Side-chain changes in an antibody Fv against a DUF4488 protein

The target was a DUF4488 domain-containing protein from Bacteroidota: MTKTITSGRLIFTIYNRKTDSLEITGQGKAITNGNQYIETFEQSTDKDLLKEPVVFTYKVEGDKLSYEGGTKNMHIVEVLKKIE

The starting Fv had a heavy chain (HC) and a light chain (LC), each numbered sequentially: VH: QVQLQESGPGLVKPSETLSLTCTVSGGSISSEVNHWGWIRQPPGKGLEWIGSINYLGFIYYNPSLKSRVTISVDTSKNQFSLKMNSMTAADTAVYYCARDNFKKRGYPGAYERIGFDYWGQGTLVTVSS VL: QSALTQPPSVSGAPGQRVAISCTGSSANSGVRPLVHWYQQLPRTAPKLLIYGNSNRPSGVPDRFSGSQSGTSASLVITGLQPEDEADYFCQSYDVFLREDVFGTGTKVTVL

Modelled complex:
Amino acid sequence: MTKTITSGRLIFTIYNRKTDSLEITGQGKAITNGNQYIETFEQSTDKDLLKEPVVFTYKVEGDKLSYEGGTKNMHIVEVLKKIE
Amino acid sequence: QVQLQESGPGLVKPSETLSLTCTVSGGSISSEVNHWGWIRQPPGKGLEWIGSINYLGFIYYNPSLKSRVTISVDTSKNQFSLKMNSMTAADTAVYYCARDNFKKRGYPGAYERIGFDYWGQGTLVTVSS
Amino acid sequence: QSALTQPPSVSGAPGQRVAISCTGSSANSGVRPLVHWYQQLPRTAPKLLIYGNSNRPSGVPDRFSGSQSGTSASLVITGLQPEDEADYFCQSYDVFLREDVFGTGTKVTVL
């Protein structure tokens, strides 16, 4: 997965290396509020992400961003390494 | 199979600190997307979630207990622990450790919560002078 | 802190149907989309019975079923057996409070 977060916005992609194609992508707003990281999707191939804000607890350790949370129906756990 | 075992004192004096350890066998605390939780049950009463820790070190506490509870993990011993300060008679309970299990859902990073599927046998902690 | 309300007890004869309600007391609509159920036999640790409203783990008989509608969930036991006499707890994760919440518990008595 690749995720870009800039100026309160996010874009994410999940790429299928076997088919050389994008499988899942979404975009919207990204904000922090204390120890929470909140994504509000405006467009997404996964329509469950459009139903409500996705709320995470997050931490940054060097070039690594870790977060856990989700929606009422979906639990999400990600560990992202900063590329740039 | 995953097995959990609580260990620690069965008797604590008022105002002292409870310290319990849960030893996990048949699985790794650090290698799977799971939470590791502490739940207590006063004699003849219901269940109260105390807090949980995940494999990345995120910790979640019951807000009514948060001011006096600390949960930690020791991955080298495959153990997680509970400390609870300022114990009173109201804290007399059976203390359980449990695995909060998650199952992959469709694509990387997405999970469905299964819930507390493995529990320790429980340890009675009595607070008495 | 919110609690999930359950009736203190329900009873039925062998072979009958009993139902246990689990109700959130919330002004916050995010409290109760997925409900888990646990069975606790006397002097034992709780056992996961139903997860995600209606899913049965391996080894749980199909006479146990769960459902959810609005702010309420229900566990139904059909064909009640003497070994079903136990305490039953619902449980949910509160997304906004970042906490697990257990229900008040229901004792099922087999007459």
């Amino acid at each position: 997965m690749t995720k870009t977060i800039t100026s309160g916005r996010l874009i994410f992609t999940i790429y299928n290396r076997k088919t050389d194609s994008l499988e899942i992508t979404g975009q919207g707003k990204a904000i922090t509020n204390g120890n929470q990281y909140i994504e509000t999707f405006e467009q997404s191939t996964d329509k469950d992400l459009l139903k409500e804000p996705v709320v995470f607890t997050y931490k940054v350790e060097g070039d690594k961003l870790s977060y856990e949370g989700g929606t009422k129906n979906m639990h999400i756990v990600e560990v992202l390494k900063k590329i740039e | 199979q995953v097995q959990l075992q609580e260990s620690g004192p069965g008797l604590v004096k008022p105002s002292e600190t409870l310290s319990l350890t849960c030893t996990v066998s048949g699985g790794s605390i650090s290698s799977e997307v799971n939470h590791w939780g502490w739940i207590r049950q006063p004699p003849g009463k219901g269940l109260e979630w105390i807090g949980s820790i995940n494999y990345l070190g995120f910790i979640y506490y019951n807000p009514s207990l948060k001011s006096r509870v600390t949960i930690s993990v020791d991955t080298s011993k495959n153990q997680f622990s509970l400390k609870m300060n300022s114990m009173t008679a109201a804290d007399t309970a059976v203390y359980y450790c449990a695995r909060d299990n998650f199952k992959k859902r469709g694509y990387p990073g997405a999970y469905e919560r299964i819930g507390f599927d493995y529990w320790g046998q429980g340890t009675l902690v009595t607070v008495s002078s | 802190q919110s609690a999930l309300t359950q009736p203190p007890s329900v009873s039925g004869a062998p072979g009958q149907r009993v139902a246990i309600s689990c109700t959130g007391s919330s002004a916050n609509s995010g409290v109760r989309p997925l409900v888990h159920w646990y069975q606790q036999l006397p002097r034992t640790a709780p056992k996961l019975l139903i997860y995600g409203n209606s899913n049965r783990p391996s080894g749980v008989p199909d006479r146990f079923s769960g459902s959810q509608s609005g702010t309420s969930a229900s566990l139904v036991i059909t064909g009640l057996q003497p070994e079903d006499e136990a305490d039953y707890f619902c449980q949910s994760y509160d997304v906004f409070l970042r906490e697990d919440v257990f229900g008040t518990g229901t004792k099922v008595t087999v007459l």

All structures and binding outcomes described here came from computation, and none was measured.

The first step changed HC valine 33 to isoleucine and HC tyrosine 111 to arginine, which was predicted to make a looser binder. HC Tyr111 had rested against target His75 and Val77 and shared a backbone hydrogen bond with His75, whereas HC Val33 only grazed Val77. The variant could not be placed reliably, so the starting design remained the template, the best design so far and the basis for the next step.

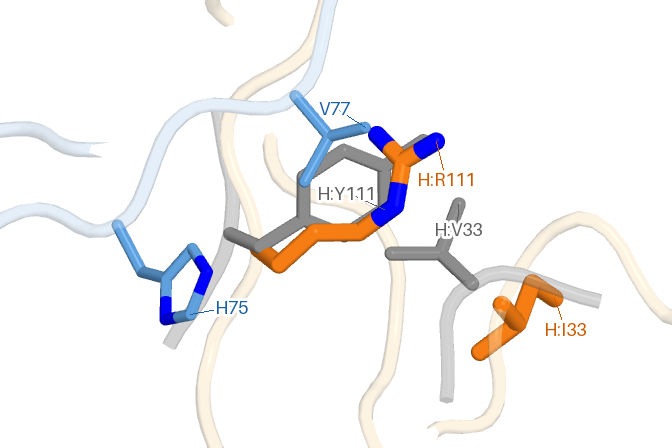
HC tyrosine 111 to arginine and HC valine 33 to isoleucine, with old side chains gray, new ones orange, and target His75 and Val77 blue. The close-ups each come from a single predicted structure, whose polar contacts are dashed; a bond that most other predictions lack is treated as absent in the text.

In the second step, HC arginine 105 to glutamate with HC tyrosine 111 to asparagine was a computed loss for binding. HC Arg105 had hydrogen-bonded to the backbone of target Asn73. No dependable arrangement emerged, and either the reversed charge or the missing aromatic ring could have been responsible.

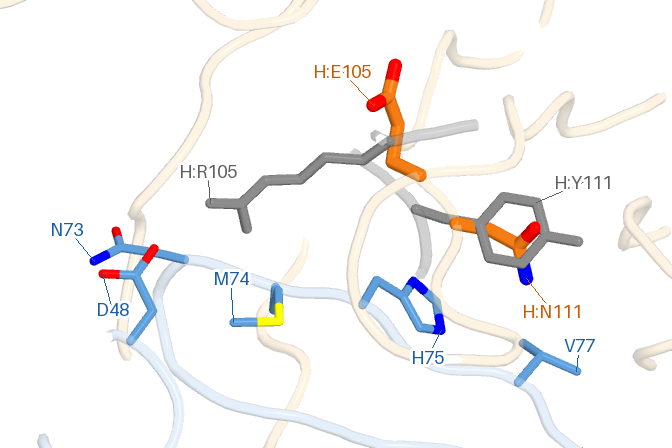
HC tyrosine 111 to asparagine and HC arginine 105 to glutamate, with target Asp48, Asn73, His75 and Val77.

The third step, HC glycine 57 to leucine with LC valine 95 to leucine, counted as a predicted setback for binding. HC Gly57 had brushed target Lys59, and LC Val95 had leaned on target Thr71 and Lys72. Both changes added bulk, but the modelled complex was too uncertain to show whether crowding mattered.

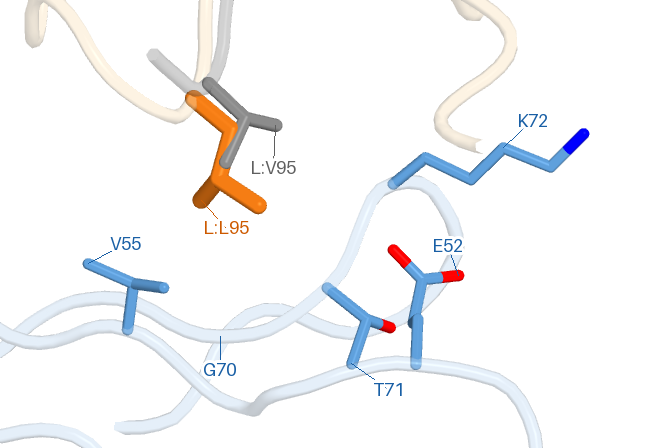
LC valine 95 to leucine, with target Glu52, Val55, Thr71 and Lys72.

Engineered into the template in the fourth step, HC phenylalanine 58 to tyrosine and LC arginine 98 to phenylalanine greatly loosened predicted binding. HC Phe58 had covered two stretches of the target, Thr57 to Lys59 and Ser66 to Glu68, while LC Arg98 skimmed the surface nearby. A hydroxyl can be costly in so well-packed a site, although the variant gave no trustworthy structure to test that idea.

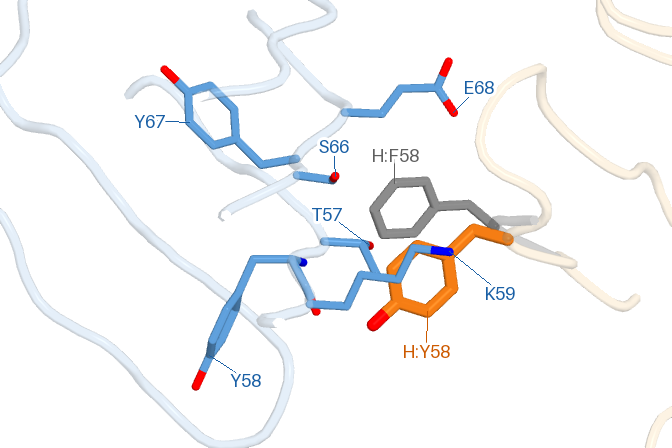
HC phenylalanine 58 to tyrosine, laid onto the template's pose, with target Thr57 to Lys59 and Ser66 to Glu68.

For the fifth step, HC leucine 56 to tryptophan with LC arginine 98 to histidine, the affinity prediction was a decline. HC Leu56 had touched target Val79 and used its backbone to hydrogen-bond with target Lys59. Tryptophan may have been too large there, but the new contacts could not be established.

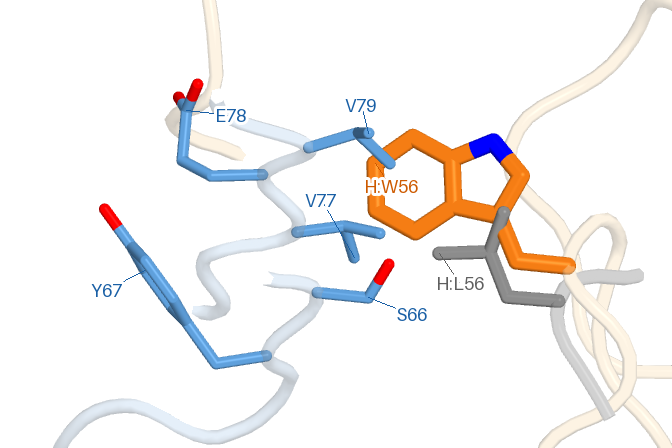
HC leucine 56 to tryptophan, with target Ser66, Tyr67, Val77 and Val79.

The sixth step, HC phenylalanine 102 to threonine with LC glycine 30 to tyrosine, was expected to make the binder much looser. HC Phe102 had lain against target His75, and LC Gly30 had no lasting target contact. The variant found no convincing placement. Lost ring packing was a plausible cause, as was disturbance of the light-chain loop on replacing a flexible glycine.

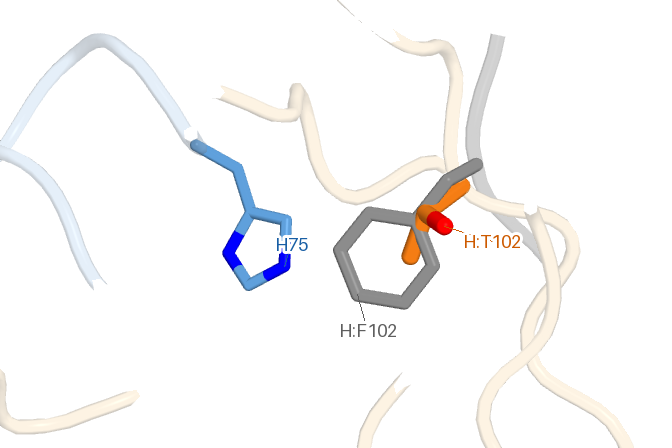
HC phenylalanine 102 to threonine, laid onto the template's pose, with target His75.

In the seventh step, LC valine 95 to threonine with LC arginine 98 to glutamine was a predicted gain for binding. Both lay in CDR-L3. Threonine, close to valine in shape, stayed against target Thr71 and added a hydrogen bond to its backbone. Glutamine replaced arginine's glancing contacts with a hydrogen bond to target Thr57. Neutral polar groups apparently suited this patch, and the pair entered the template.

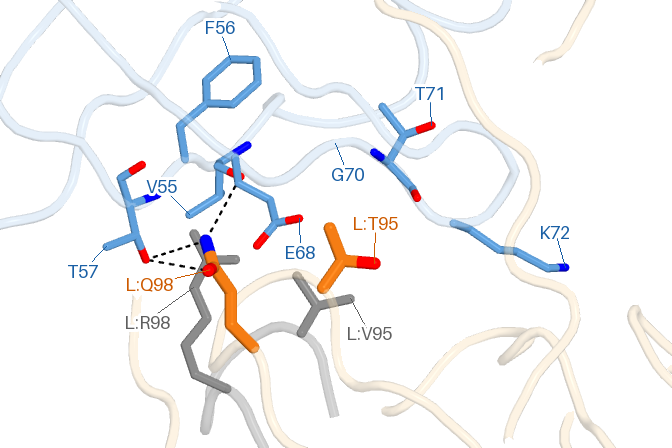
LC arginine 98 to glutamine and LC valine 95 to threonine, with target Val55, Thr57, Thr71 and Lys72.

The eighth step, HC glutamate 112 to threonine with LC arginine 32 to aspartate, ranked as a winner for modelled binding. LC Arg32 had held a positive charge close to target Lys72. Aspartate kept the backbone hydrogen bond to that lysine and presumably relieved the repulsion. HC position 112 had no steady target contact in either form, but neighbouring HC Arg113 gained a hydrogen bond to target His75, so an indirect contribution was possible. Both changes were carried forward.

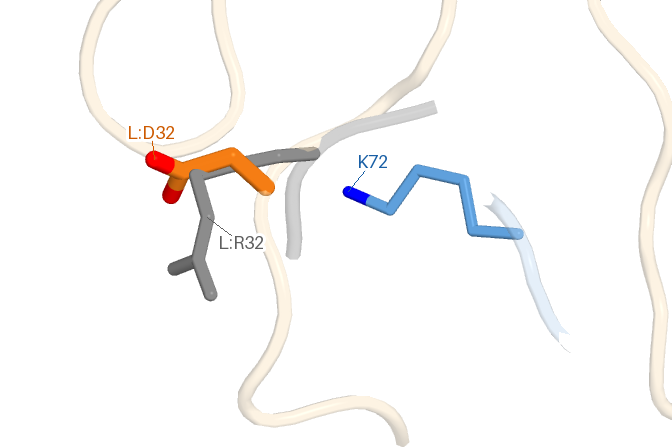
LC arginine 32 to aspartate, with target Lys72.

Introduced in the ninth step, LC leucine 34 to tryptophan and LC glutamine 98 to tyrosine sharply weakened computed binding. Tryptophan added a hydrogen bond to the backbone of target Lys72 and contact with Asn73. Tyrosine, however, gave up glutamine's hydrogen bonds to target Thr57 and Glu68 and lay against Gly69 and His75, while HC Arg113 lost its hold on His75. The template stood.

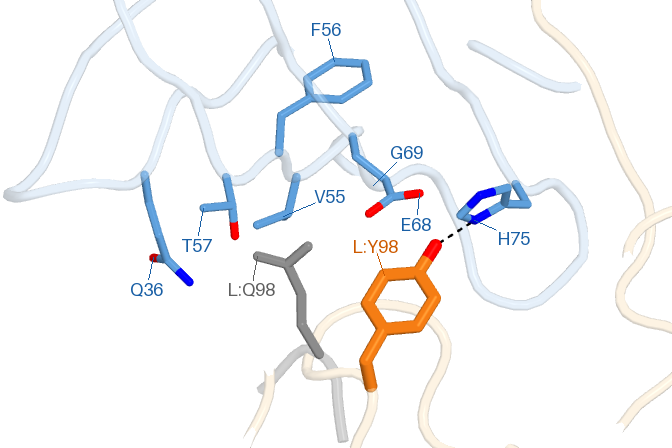
LC glutamine 98 to tyrosine, with target Thr57, Glu68, Gly69 and His75.

For the tenth step, LC proline 33 to serine with LC glutamine 98 to tyrosine, predicted affinity fell below the template's. LC position 33 only grazed target Lys72 either way. Tyrosine now hydrogen-bonded to target Gly69 and His75, but glutamine's bonds and the contact of HC Arg113 with His75 were again lost. The repetition pointed to the tyrosine, although it was never tested alone.

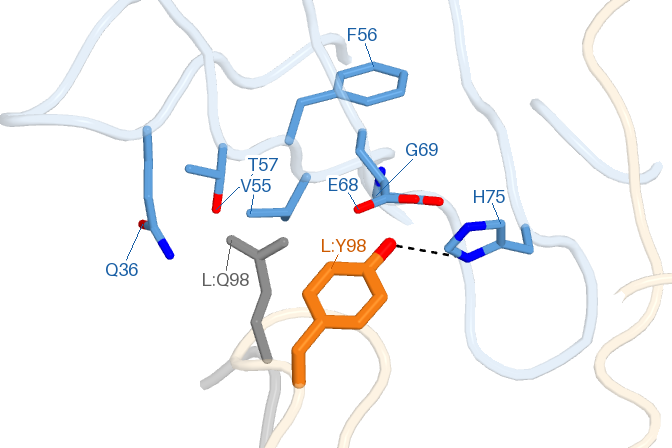
LC glutamine 98 to tyrosine, with target Gln36, Thr57, Gly69 and His75.

The eleventh step, HC phenylalanine 58 to glutamine with LC threonine 95 to tyrosine, was predicted to give a far looser binder. It removed the ring spanning target Thr57 to Lys59 and Ser66 to Glu68, and put a large ring where threonine had fitted against target Thr71. Either could have hurt, and the complex could not be modelled with confidence.

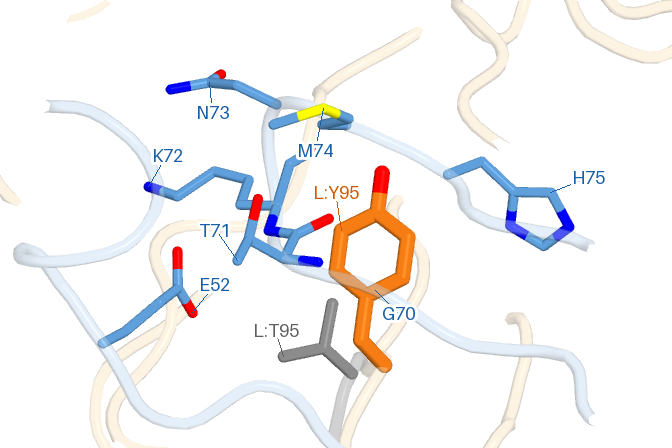
LC threonine 95 to tyrosine, laid onto the template's pose, with target Glu52 and Gly70 to His75.

In the twelfth step, HC phenylalanine 58 to isoleucine with HC tyrosine 111 to proline was a large computed loss for binding. Two packing rings disappeared, and proline, which lacks an amide hydrogen and restricts the main chain, may have disrupted the backbone pairing with target His75. No reliable structure was available to confirm this.

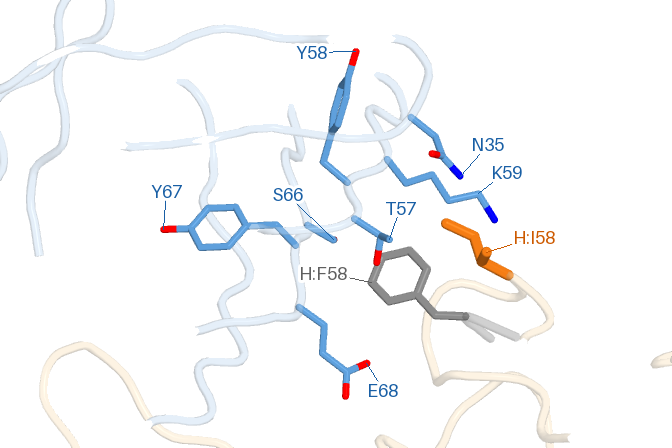
HC phenylalanine 58 to isoleucine, with target Thr57 to Lys59 and Ser66 to Glu68.

The thirteenth step, HC tyrosine 60 to histidine with LC leucine 34 to tyrosine, counted as a predicted advance for binding. Histidine kept the hydrogen bond to target Glu68 and also packed against it, while LC Tyr34 extended its contact from target Lys72 to Asn73. Elsewhere HC Arg105 gained a salt bridge to target Asp46, although HC His35 and HC Asn54 lost their hydrogen bonds to Glu68. The gains seemingly outweighed the losses, and both changes joined the template.

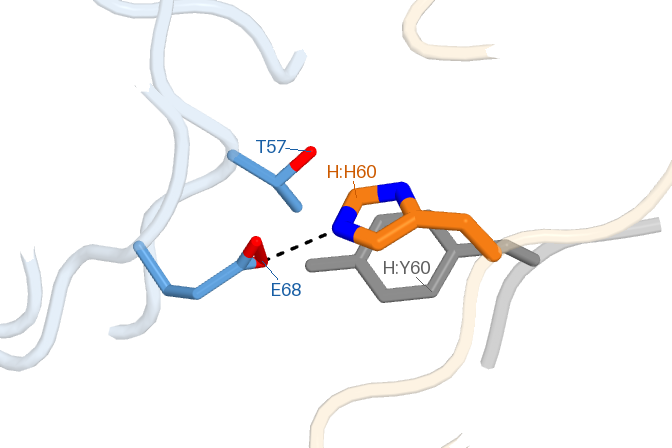
HC tyrosine 60 to histidine, with target Thr57 and Glu68.

Built into this template in the fourteenth step, HC tyrosine 107 to arginine and HC alanine 110 to valine roughly preserved modelled binding. Arginine still lay along target Ile14 and Ile24, and exchanged a hydrogen bond to Asp46 for a salt bridge to Glu78, but came near the like charge of target Lys3. Valine settled against target Ile76. These effects appeared to cancel, and neither change was kept.

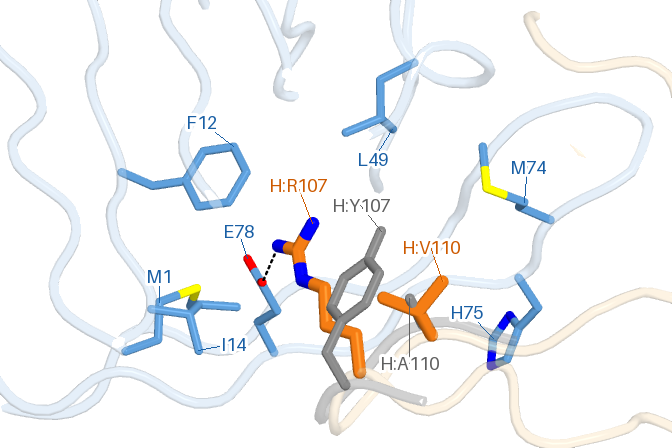
HC tyrosine 107 to arginine and HC alanine 110 to valine, with target Phe12, Ile14, Met74 and Glu78.

For the fifteenth step, HC tyrosine 107 to arginine with LC valine 31 to threonine, predicted affinity showed no clear departure from the template. Arginine again met both target Glu78 and Lys3, suggesting attraction offset by repulsion. Threonine traded valine's packing against target Glu52 and Lys72 for a hydrogen bond to Lys72. The template was unchanged.

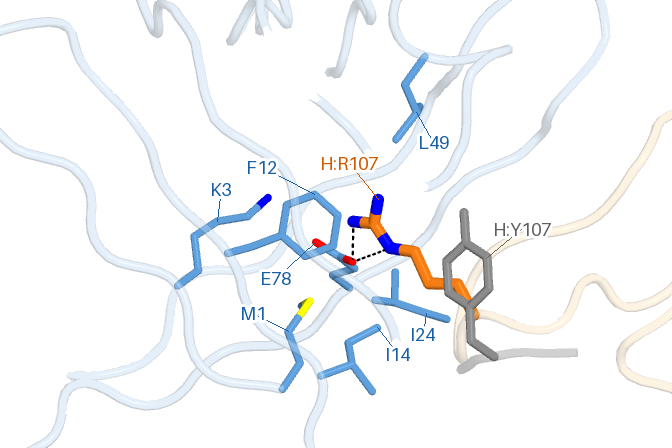
HC tyrosine 107 to arginine, with target Lys3, Phe12, Ile14 and Glu78.

The sixteenth step, HC glycine 109 to serine with HC tyrosine 111 to aspartate, was expected to leave the binder much looser. Serine lost glycine's backbone hydrogen bond with target Val77. Aspartate kept the backbone bond with target His75 but not the ring's packing, and HC Tyr107 let go of target Asp46. CDR-H3 thus seemed to depend on its close fit along this strand, though the two changes could not be separated.

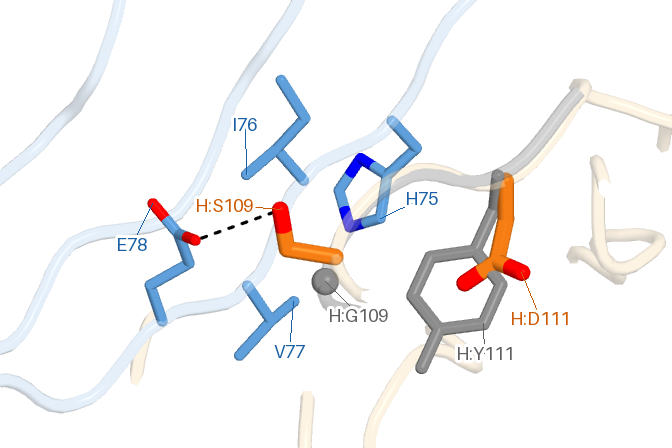
HC tyrosine 111 to aspartate and HC glycine 109 to serine, with target His75 to Glu78.

In the seventeenth step, HC phenylalanine 102 to tyrosine with LC valine 31 to threonine was computed to be binding-neutral. Tyrosine met target His75 as phenylalanine had, and threonine stayed against target Glu52 while hydrogen-bonding to Lys72. Similar shapes probably explained the tolerance, and neither change was adopted.

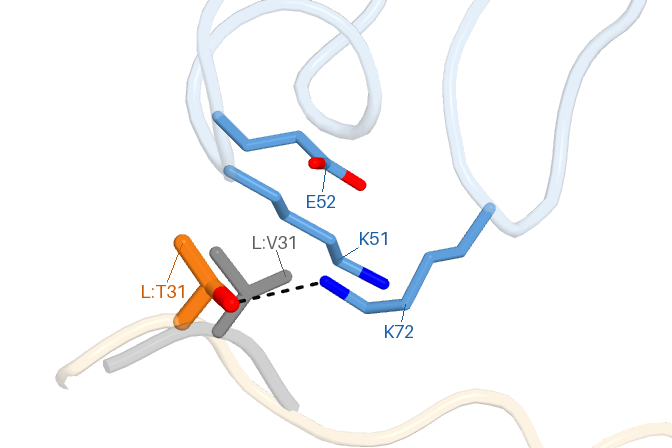
LC valine 31 to threonine, with target Lys51, Glu52 and Lys72.

The eighteenth step, HC arginine 105 to lysine with LC threonine 95 to isoleucine, rated as neutral for predicted binding. Lysine retained the salt bridges to target Asp46 and Asp48 and the contact with Met74. Isoleucine gave up a hydrogen bond to target Glu52 for wider packing that took in Pro53, Thr71 and Lys72, apparently an even exchange. The template was retained.

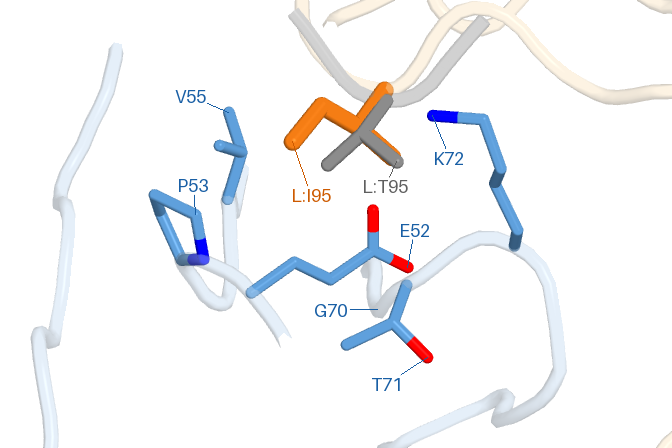
LC threonine 95 to isoleucine, with target Glu52, Pro53, Val55, Thr71 and Lys72.

The best design overall was the template from the thirteenth step, carrying HC His60 and Thr112 and LC Asp32, Tyr34, Thr95 and Gln98. It was predicted to bind far better than the starting design, with moderate confidence in the modelled interface. Its sequence was: VH: QVQLQESGPGLVKPSETLSLTCTVSGGSISSEVNHWGWIRQPPGKGLEWIGSINYLGFIHYNPSLKSRVTISVDTSKNQFSLKMNSMTAADTAVYYCARDNFKKRGYPGAYTRIGFDYWGQGTLVTVSS VL: QSALTQPPSVSGAPGQRVAISCTGSSANSGVDPYVHWYQQLPRTAPKLLIYGNSNRPSGVPDRFSGSQSGTSASLVITGLQPEDEADYFCQSYDTFLQEDVFGTGTKVTVL

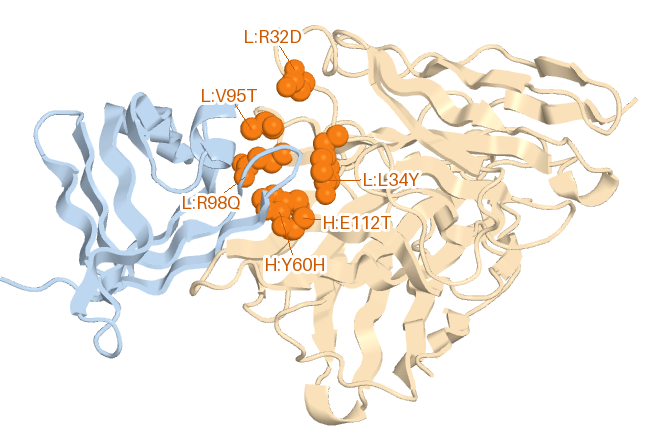
The final complex, with the target pale blue, the binder pale orange, and side chains that differ from the start as orange spheres.

The predictions favored a binder whose CDR-H3 paired backbone to backbone with target His75 and Val77, through HC Tyr111 and HC Gly109. Aromatic rings at HC positions 102 and 111 met His75, HC Phe58 covered target Lys59 and Ser66 to Glu68, and HC His60 hydrogen-bonded to Glu68. A positive side chain at HC position 105, arginine or lysine, suited target Asp46 and Asp48, while tyrosine or arginine at HC position 107 could lie against target Ile14.

On the light chain, the predictions favored glutamine at position 98 to hydrogen-bond with target Thr57, and a beta-branched threonine or isoleucine at position 95 beside target Glu52 and Val55. Around target Lys72 they favored LC Tyr34, and aspartate over arginine at LC position 32. Since every change came paired with another, these preferences remained inferences. The designs to avoid, by prediction, were those that replaced HC Phe58 or HC Tyr111, removed the ring at HC position 102, added bulk at HC positions 56, 57 or 109, or placed an aromatic ring at LC positions 95 or 98.